Interviewer: The starting design is a 69-residue minibinder against a predicted GNAT-family N-acyltransferase from Sphingobacteriaceae.

Target: MSVIEQIHPLVTRRLRQEVLYPNQPIEHVILKEDDNGLHFGLYDNNKLISVVSLFIEGTEAQFRKFATDRNYQGKGYGSTLLNFILTYTKEQGVLNIWCNARISAIKFYKKHGFAGIGNPFVNNDIEYIRMAKTLDL

Starting design: MKKRKLLEVEINGKKLKTNAYPPYPLGDDRRSANFYDKETNIVYRALLKLTEKGELEVLGVEIAERVIQ

Predicted starting complex, target first:
Amino acid sequence: MSVIEQIHPLVTRRLRQEVLYPNQPIEHVILKEDDNGLHFGLYDNNKLISVVSLFIEGTEAQFRKFATDRNYQGKGYGSTLLNFILTYTKEQGVLNIWCNARISAIKFYKKHGFAGIGNPFVNNDIEYIRMAKTLDL
Amino acid sequence: MKKRKLLEVEINGKKLKTNAYPPYPLGDDRRSANFYDKETNIVYRALLKLTEKGELEVLGVEIAERVIQ
């Protein structure tokens, strides 16, 4: 049985590190904004499978550090969590949601109605592109 | 913006406060919340029940994360 819950930002750190920055110390995955964010975890059979952190300002939202356990990727868990945050942010009156997506994830986000904006850029030797979606009423 | 009261619960004889938004709904009268204990660096995951009087009753608690620092 899977369930999505709001979690303390400290609960996000292990998946962030293991999935997004496996060769970096735990301090690398901490966001200064974490105390002001909304953090969600997807659990399946009481195991934390996927995490994401959401930052809402007015009608705009950014999500960051979206990470799904490597042994559970490609099985729909990431889509379930992403669809949850899309619904959640729409209910909060958000009009536009965006992230800085790794190039390897472009197809995943396009499947969910995101479009690339601007040119790819590099941060910490990883290539990204901004991906955004307008949330309809 | 509405004022939010921190949820305080007793876990293992210690009173802890949620650091986040109101307890998250799981359906019906069930909620979940995380409680961080700075002394032990443990985050607890609590299952809660919303009573008819609008109070929160702790149904169960487990460890969500042991923070290593």

How does the binder sit?

Designer: All structures and binding effects here are computed, and none has been tested experimentally. The binder's sheet lies against the target's N-terminal region. Its Asn34 hydrogen-bonds to the backbone of target His8, while its Tyr36, Val43 and Val67 cover target Leu10. Binder Arg45 forms a salt bridge with target Glu5. From a binder loop, Tyr21 reaches target Gln6 and Leu38, and Tyr24 meets target Glu5, Gln6 and Phe84.

Interviewer: What do the binder mutations P23T/A64E do?

Designer: They are computed to be unfavorable. Beforehand, loop residue Pro23 has no persistent contact, and Ala64 on strand 5 grazes target Val11. The candidate cannot be placed reliably, so neither the loss of proline's rigidity nor the added charge can be singled out.

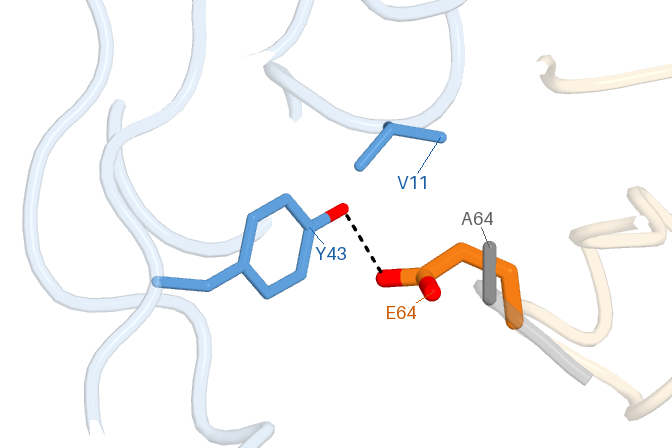
A64E beside target Val11 and Tyr43, with the old side chain gray, the new one orange and target residues blue. Here and below, any dashes link polar atoms that lie close in one sampled model; only those that persist from model to model count as bonds in the text.

Interviewer: And D28P/L47R on the starting design?

Designer: That pair is computed to be favorable and becomes the incumbent, the design that further mutations build on. Neither loop position 28 nor position 47 on strand 4 engages the target, before or after. Proline may stiffen the loop, but contacts do not explain the gain.

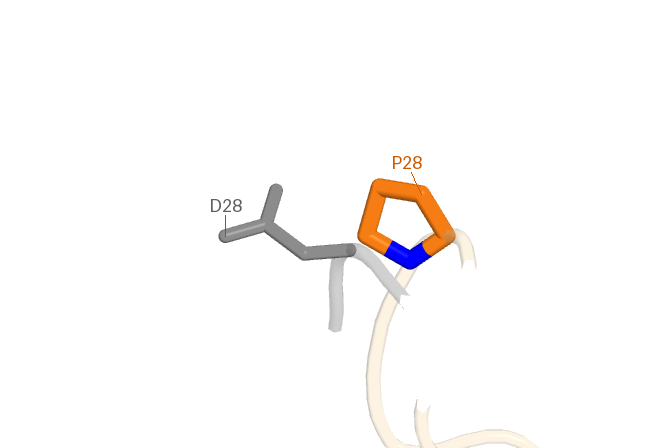
D28P, with no target residue near enough to draw.

Interviewer: What about R31Y/A64E?

Designer: The computed effect is strongly unfavorable. Binder Arg31, on strand 3, has no stable partner to lose, and Ala64 only brushes target Val11. With tyrosine and glutamate there, no dependable pose emerges, leaving the cause open.

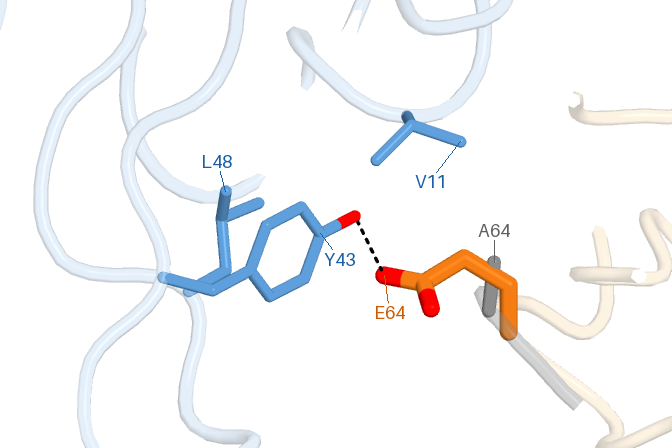
A64E with target Val11, Tyr43 and Leu48.

Interviewer: How does R4E fare?

Designer: It is computed to be favorable and is carried forward. Neither side chain at this loop position holds a target contact. Elsewhere, binder Tyr24 gains target Phe40, and binder Asn19 leaves target His8. Reversing the charge might improve longer-range electrostatics.

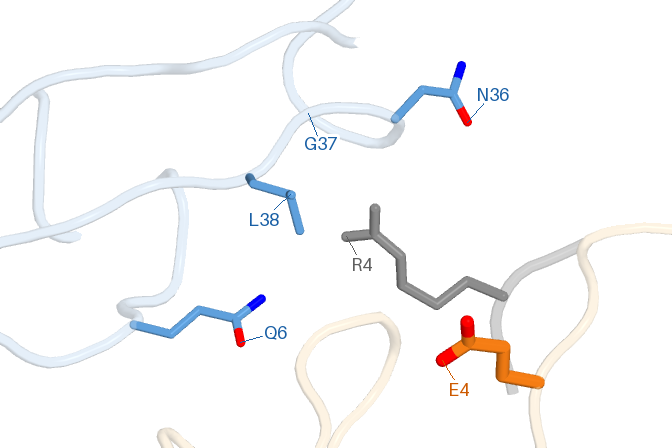
R4E with target Gln6, Asn36, Gly37 and Leu38.

Interviewer: What happens with N19S/A64E?

Designer: This candidate comes out unfavorable in the calculation. Binder Glu64 lies against target Val11 and Tyr43 and hydrogen-bonds to the latter, while loop residue Ser19 skims target His8. However, binder Glu65 loses its packing on Val11, which may offset the new contacts.

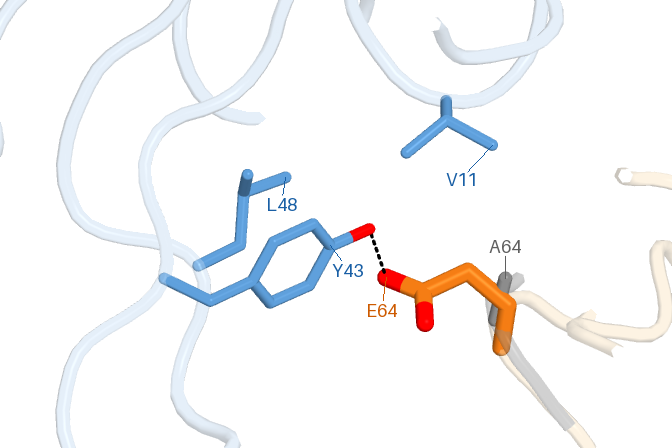
A64E alongside target Val11, Tyr43 and Leu48.

Interviewer: And N19S alone?

Designer: It is computed to be about neutral, so the incumbent stays. The smaller serine rests against target His8, but binder Glu62 loses its hydrogen bond to target Asn46. This suggests that the previous setback involves Glu64, alone or together with the serine.

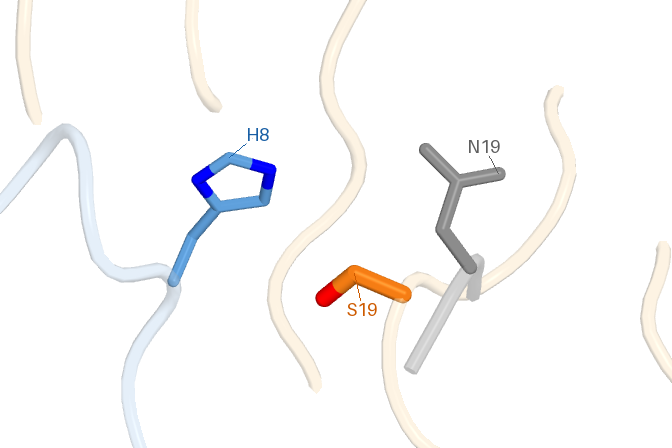
N19S beside target His8.

Interviewer: What comes of P23T/L56F?

Designer: The pair is computed to be unfavorable. Unlike the proline, Thr23 contacts target Gln6, but the binder shifts and its Tyr24 loses target Gln6 and Phe40. Position 56, on strand 5, stays out of the interface. The contacts gained may not repay the lost aromatic packing.

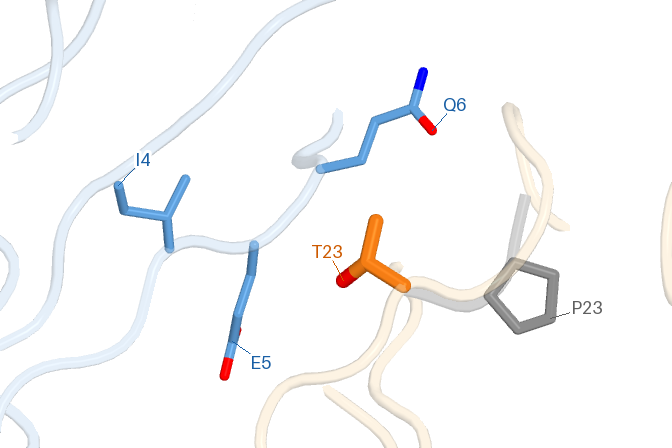
P23T near target Ile4, Glu5 and Gln6, with the old binder laid onto the new pose.

Interviewer: How about V61I/A64E?

Designer: Together they are computed to be favorable, giving a new incumbent. Where alanine hardly reached the target, Glu64 packs against target Val11 and Tyr43 and hydrogen-bonds to that tyrosine. Position 61, on the same strand, makes no lasting contact either way.

The pose also moves. Binder Tyr24 trades target Gln6 and Phe40 for packing and a backbone-to-backbone hydrogen bond with target Ile4, and binder Leu26 reaches target Val3. Since A64E appears in three losing candidates, its value probably depends on context. The bulkier Ile61 might adjust the sheet, but neither mutation is isolated.

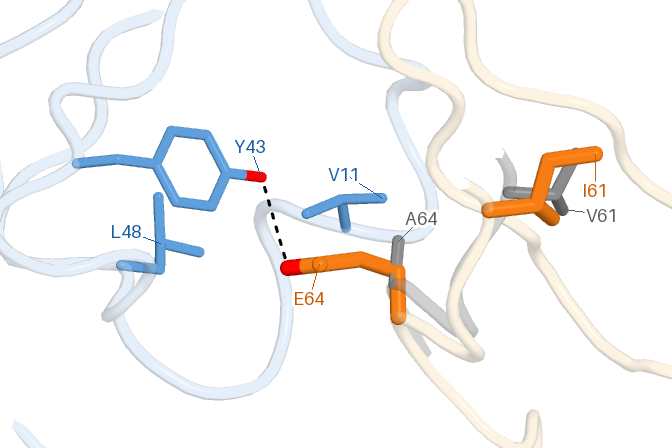
V61I/A64E with target Val11, Tyr43 and Leu48.

Interviewer: What does P23T do by itself?

Designer: It is computed to be strongly unfavorable. Pro23 now lightly touches target Val3, Ile4 and Glu5, whereas threonine only grazes target Gln6. The binder moves, its Tyr24 loses both interactions with Ile4, and its Tyr21 leaves Gln6. Proline's constrained backbone probably shapes the loop for its neighbors.

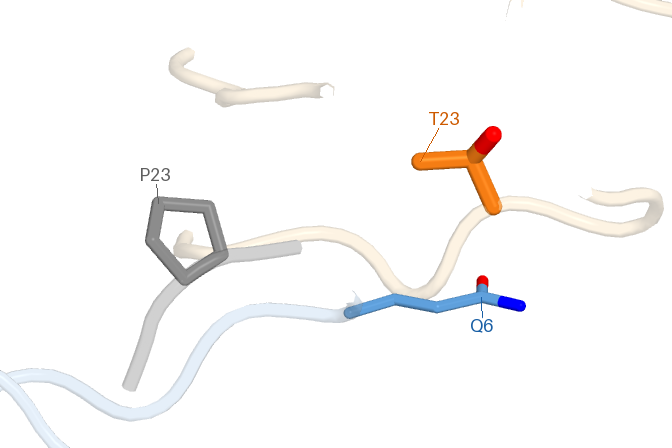
P23T near target Gln6, with the old binder overlaid on the new pose.

Interviewer: And Y36Q?

Designer: The computed result is strongly unfavorable. Tyr36, on strand 3, rests on target Leu10, and with glutamine the binder has no reliable placement. A flexible polar side chain is presumably a poor substitute for a ring covering a hydrophobic leucine.

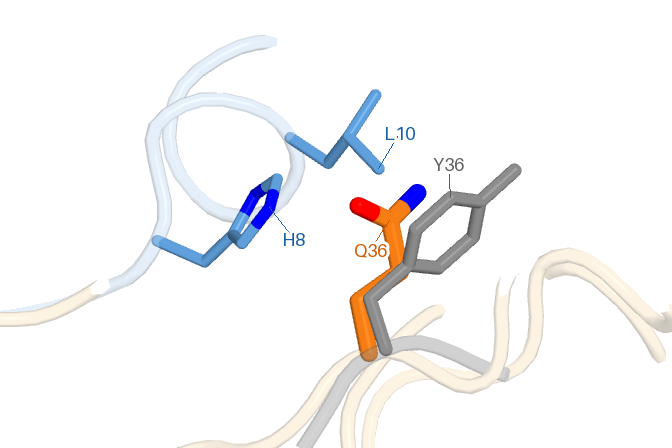
Y36Q near target His8 and Leu10, with the variant laid onto the earlier design's pose.

Interviewer: What is the effect of E64F?

Designer: Phenylalanine is computed to be highly unfavorable. Glutamate offers both a nonpolar stem for target Val11 and a hydrogen-bond acceptor for target Tyr43. The ring cannot supply that bond and may be too bulky, though the candidate's pose is too uncertain to tell.

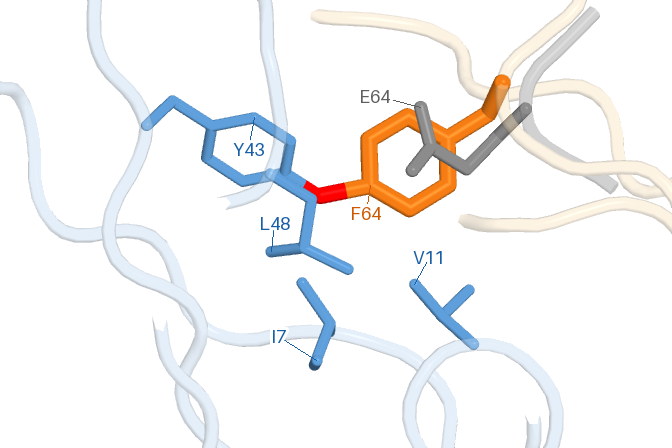
E64F among target Ile7, Val11, Tyr43 and Leu48.

Interviewer: How does Y36H/L56F compare?

Designer: It is computed to be unfavorable. His36 keeps target Leu10 and adds target His8, while Phe56 remains uninvolved. Yet the binder's loop loses its backbone bond to target Ile4 and its contact with target Val3. The smaller, more polar ring may seat the binder differently, although L56F could contribute.

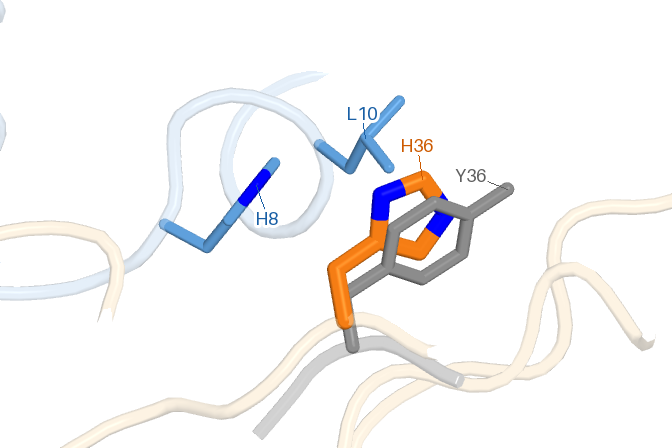
Y36H beside target His8 and Leu10.

Interviewer: What about K15I/T18S, on strand 2?

Designer: Those mutations are computed to be unfavorable. Neither position contacts the target consistently, before or after, but the pose changes and binder Tyr24 lets go of target Ile4. The effect appears indirect, perhaps transmitted through the fold.

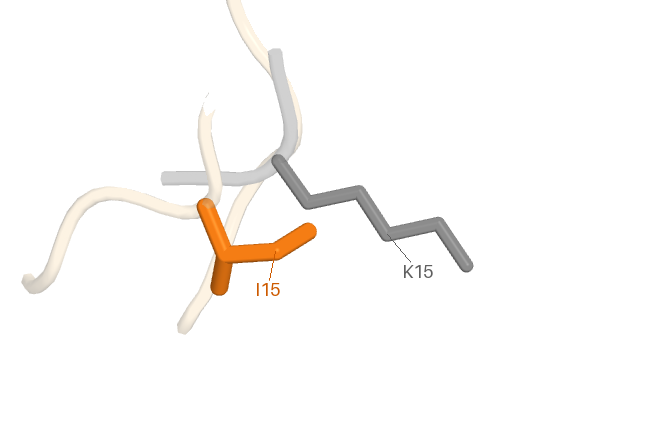
K15I, with no target residue close enough to show.

Interviewer: And P23T/L56F on the present incumbent?

Designer: Here the pair is computed to be strongly unfavorable. Thr23 loses proline's light contacts, Phe56 adds none, and in the shifted pose binder Tyr24 again separates from target Ile4. This resembles P23T alone, so removing proline may be explanation enough.

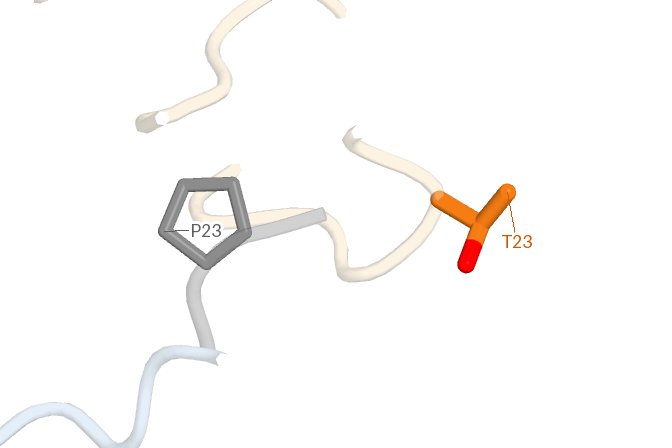
P23T, with the old binder laid onto the new pose and no target residue within drawing range.

Interviewer: What does R31Y do alone?

Designer: Its computed effect is unfavorable. Neither arginine nor tyrosine settles against the target, and the only contact change is that binder Tyr36 regains target His8. The interface offers no clear explanation.

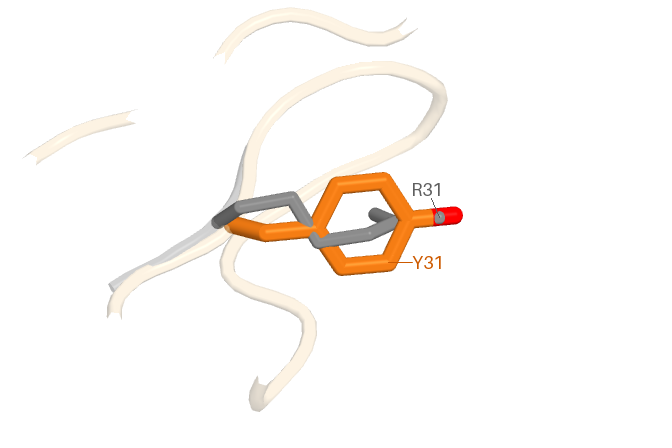
R31Y, with no target residue close enough to draw.

Interviewer: Where does Y36H/T51D land?

Designer: It is computed to be strongly unfavorable. His36 again touches target His8 as well as Leu10, and position 51 on strand 4 stays unengaged. Binder Tyr21 loses target Gln6, and binder Tyr24 loses its bond to target Ile4. Both histidine candidates share these losses, but their different partner mutations leave histidine's share uncertain.

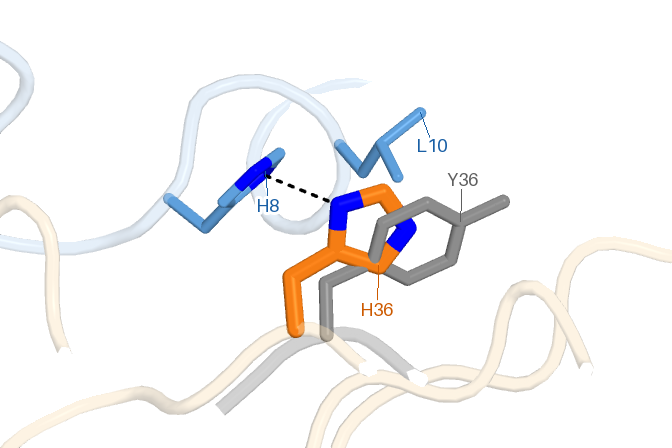
Y36H with target His8 and Leu10.

Interviewer: And Y21T/R45T?

Designer: That combination is computed to be highly unfavorable, with no trustworthy pose. In the incumbent, Tyr21 lies on target Gln6, while Arg45 extends from strand 4 to pair with target Glu5, pack against target Tyr43 and hydrogen-bond to target Asn46. Short, uncharged threonines are unlikely to replace these interactions, though the two costs cannot be separated.

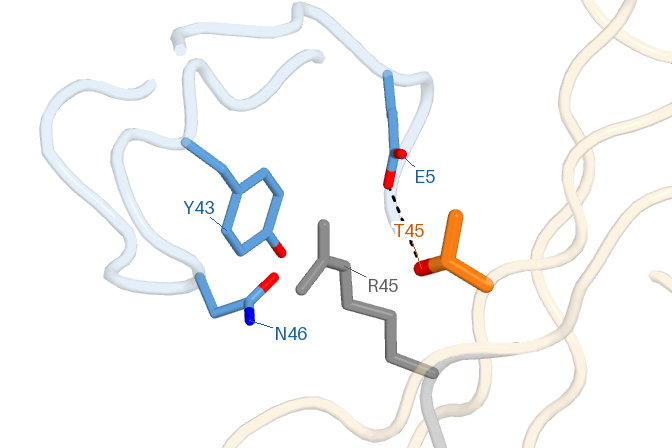
R45T with target Glu5, Tyr43 and Asn46.

Interviewer: What follows from Y24W/E62M?

Designer: Computed binding is essentially unchanged, and the incumbent remains. In a shifted pose, Trp24 hydrogen-bonds to the backbone of target Ile4 and spreads across target Glu5, Gln6, Phe40, Phe84 and Tyr88. Met62 gives up glutamate's faint contact with target Asn46, and binder Tyr21 and Leu26 lose their packing. Gains and losses may cancel.

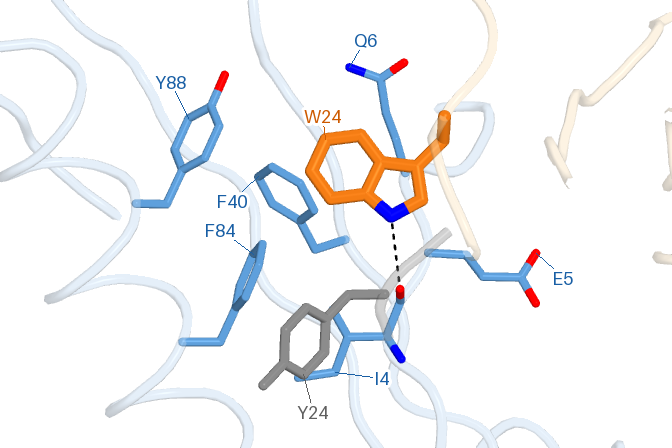
Y24W with target Ile4, Glu5, Gln6, Phe40, Phe84 and Tyr88, the old binder laid onto the new pose.

Interviewer: How does M1Y/Y21S fare?

Designer: It is computed to be strongly unfavorable. The binder's terminal Met1 brushes target Tyr88 and Gln92, and its Tyr21 contacts target Gln6, but neither replacement holds a contact. The binder shifts, its C-terminal end reaching target Arg13 and Arg14 while its loop loses contacts with target Val3 and Ile4. Removing the Tyr21 ring is a plausible but unisolated cause.

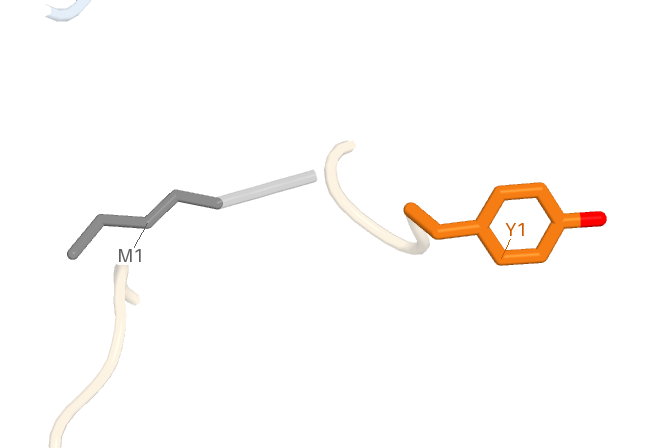
M1Y, with the old binder laid onto the new pose and no target residue near enough to show.

Interviewer: Which design is best overall?

Designer: The one carrying R4E/D28P/L47R/V61I/A64E, which is computed to be far more favorable than the start and has a confidently predicted interface.

Final design: MKKEKLLEVEINGKKLKTNAYPPYPLGPDRRSANFYDKETNIVYRARLKLTEKGELEVLGIEIEERVIQ

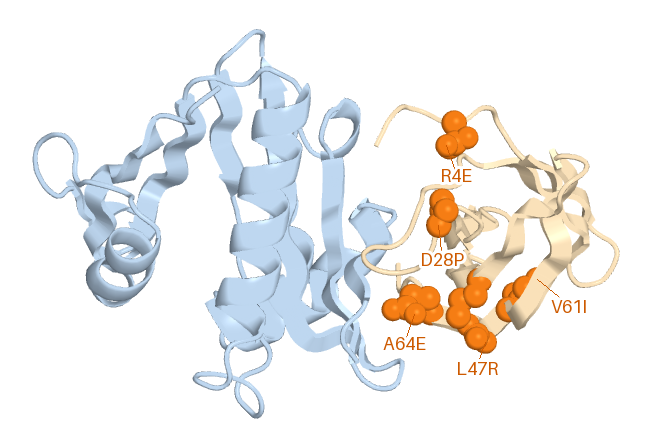
The final complex, with the target pale blue, the binder pale orange and side chains that differ from the start as orange spheres.

Interviewer: What does this target want from a binder?

Designer: The predictions favor hydrophobic cover for target Leu10 and Val11, supplied by binder Tyr36, Val43 and Val67. Around that patch they favor polar side chains with the reach to meet specific partners: binder Asn34 for the target's His8 backbone, Arg45 for its Glu5 and Asn46, Glu65 for its Arg14, and Glu64 for its Tyr43. That last glutamate is part of a gain only alongside Ile61.

In the binder's loop, they favor Pro23 with aromatics at 21 and 24, a hydrogen bond to the backbone of target Ile4, and Leu26 against target Val3. They disfavor threonine at binder position 23, tyrosine at 31, glutamine at 36 and phenylalanine at 64. Paired mutations also caution against histidine at 36 or shortening Tyr21 and Arg45. Extra contacts do not guarantee better predicted binding, and positions outside the interface can move it either way.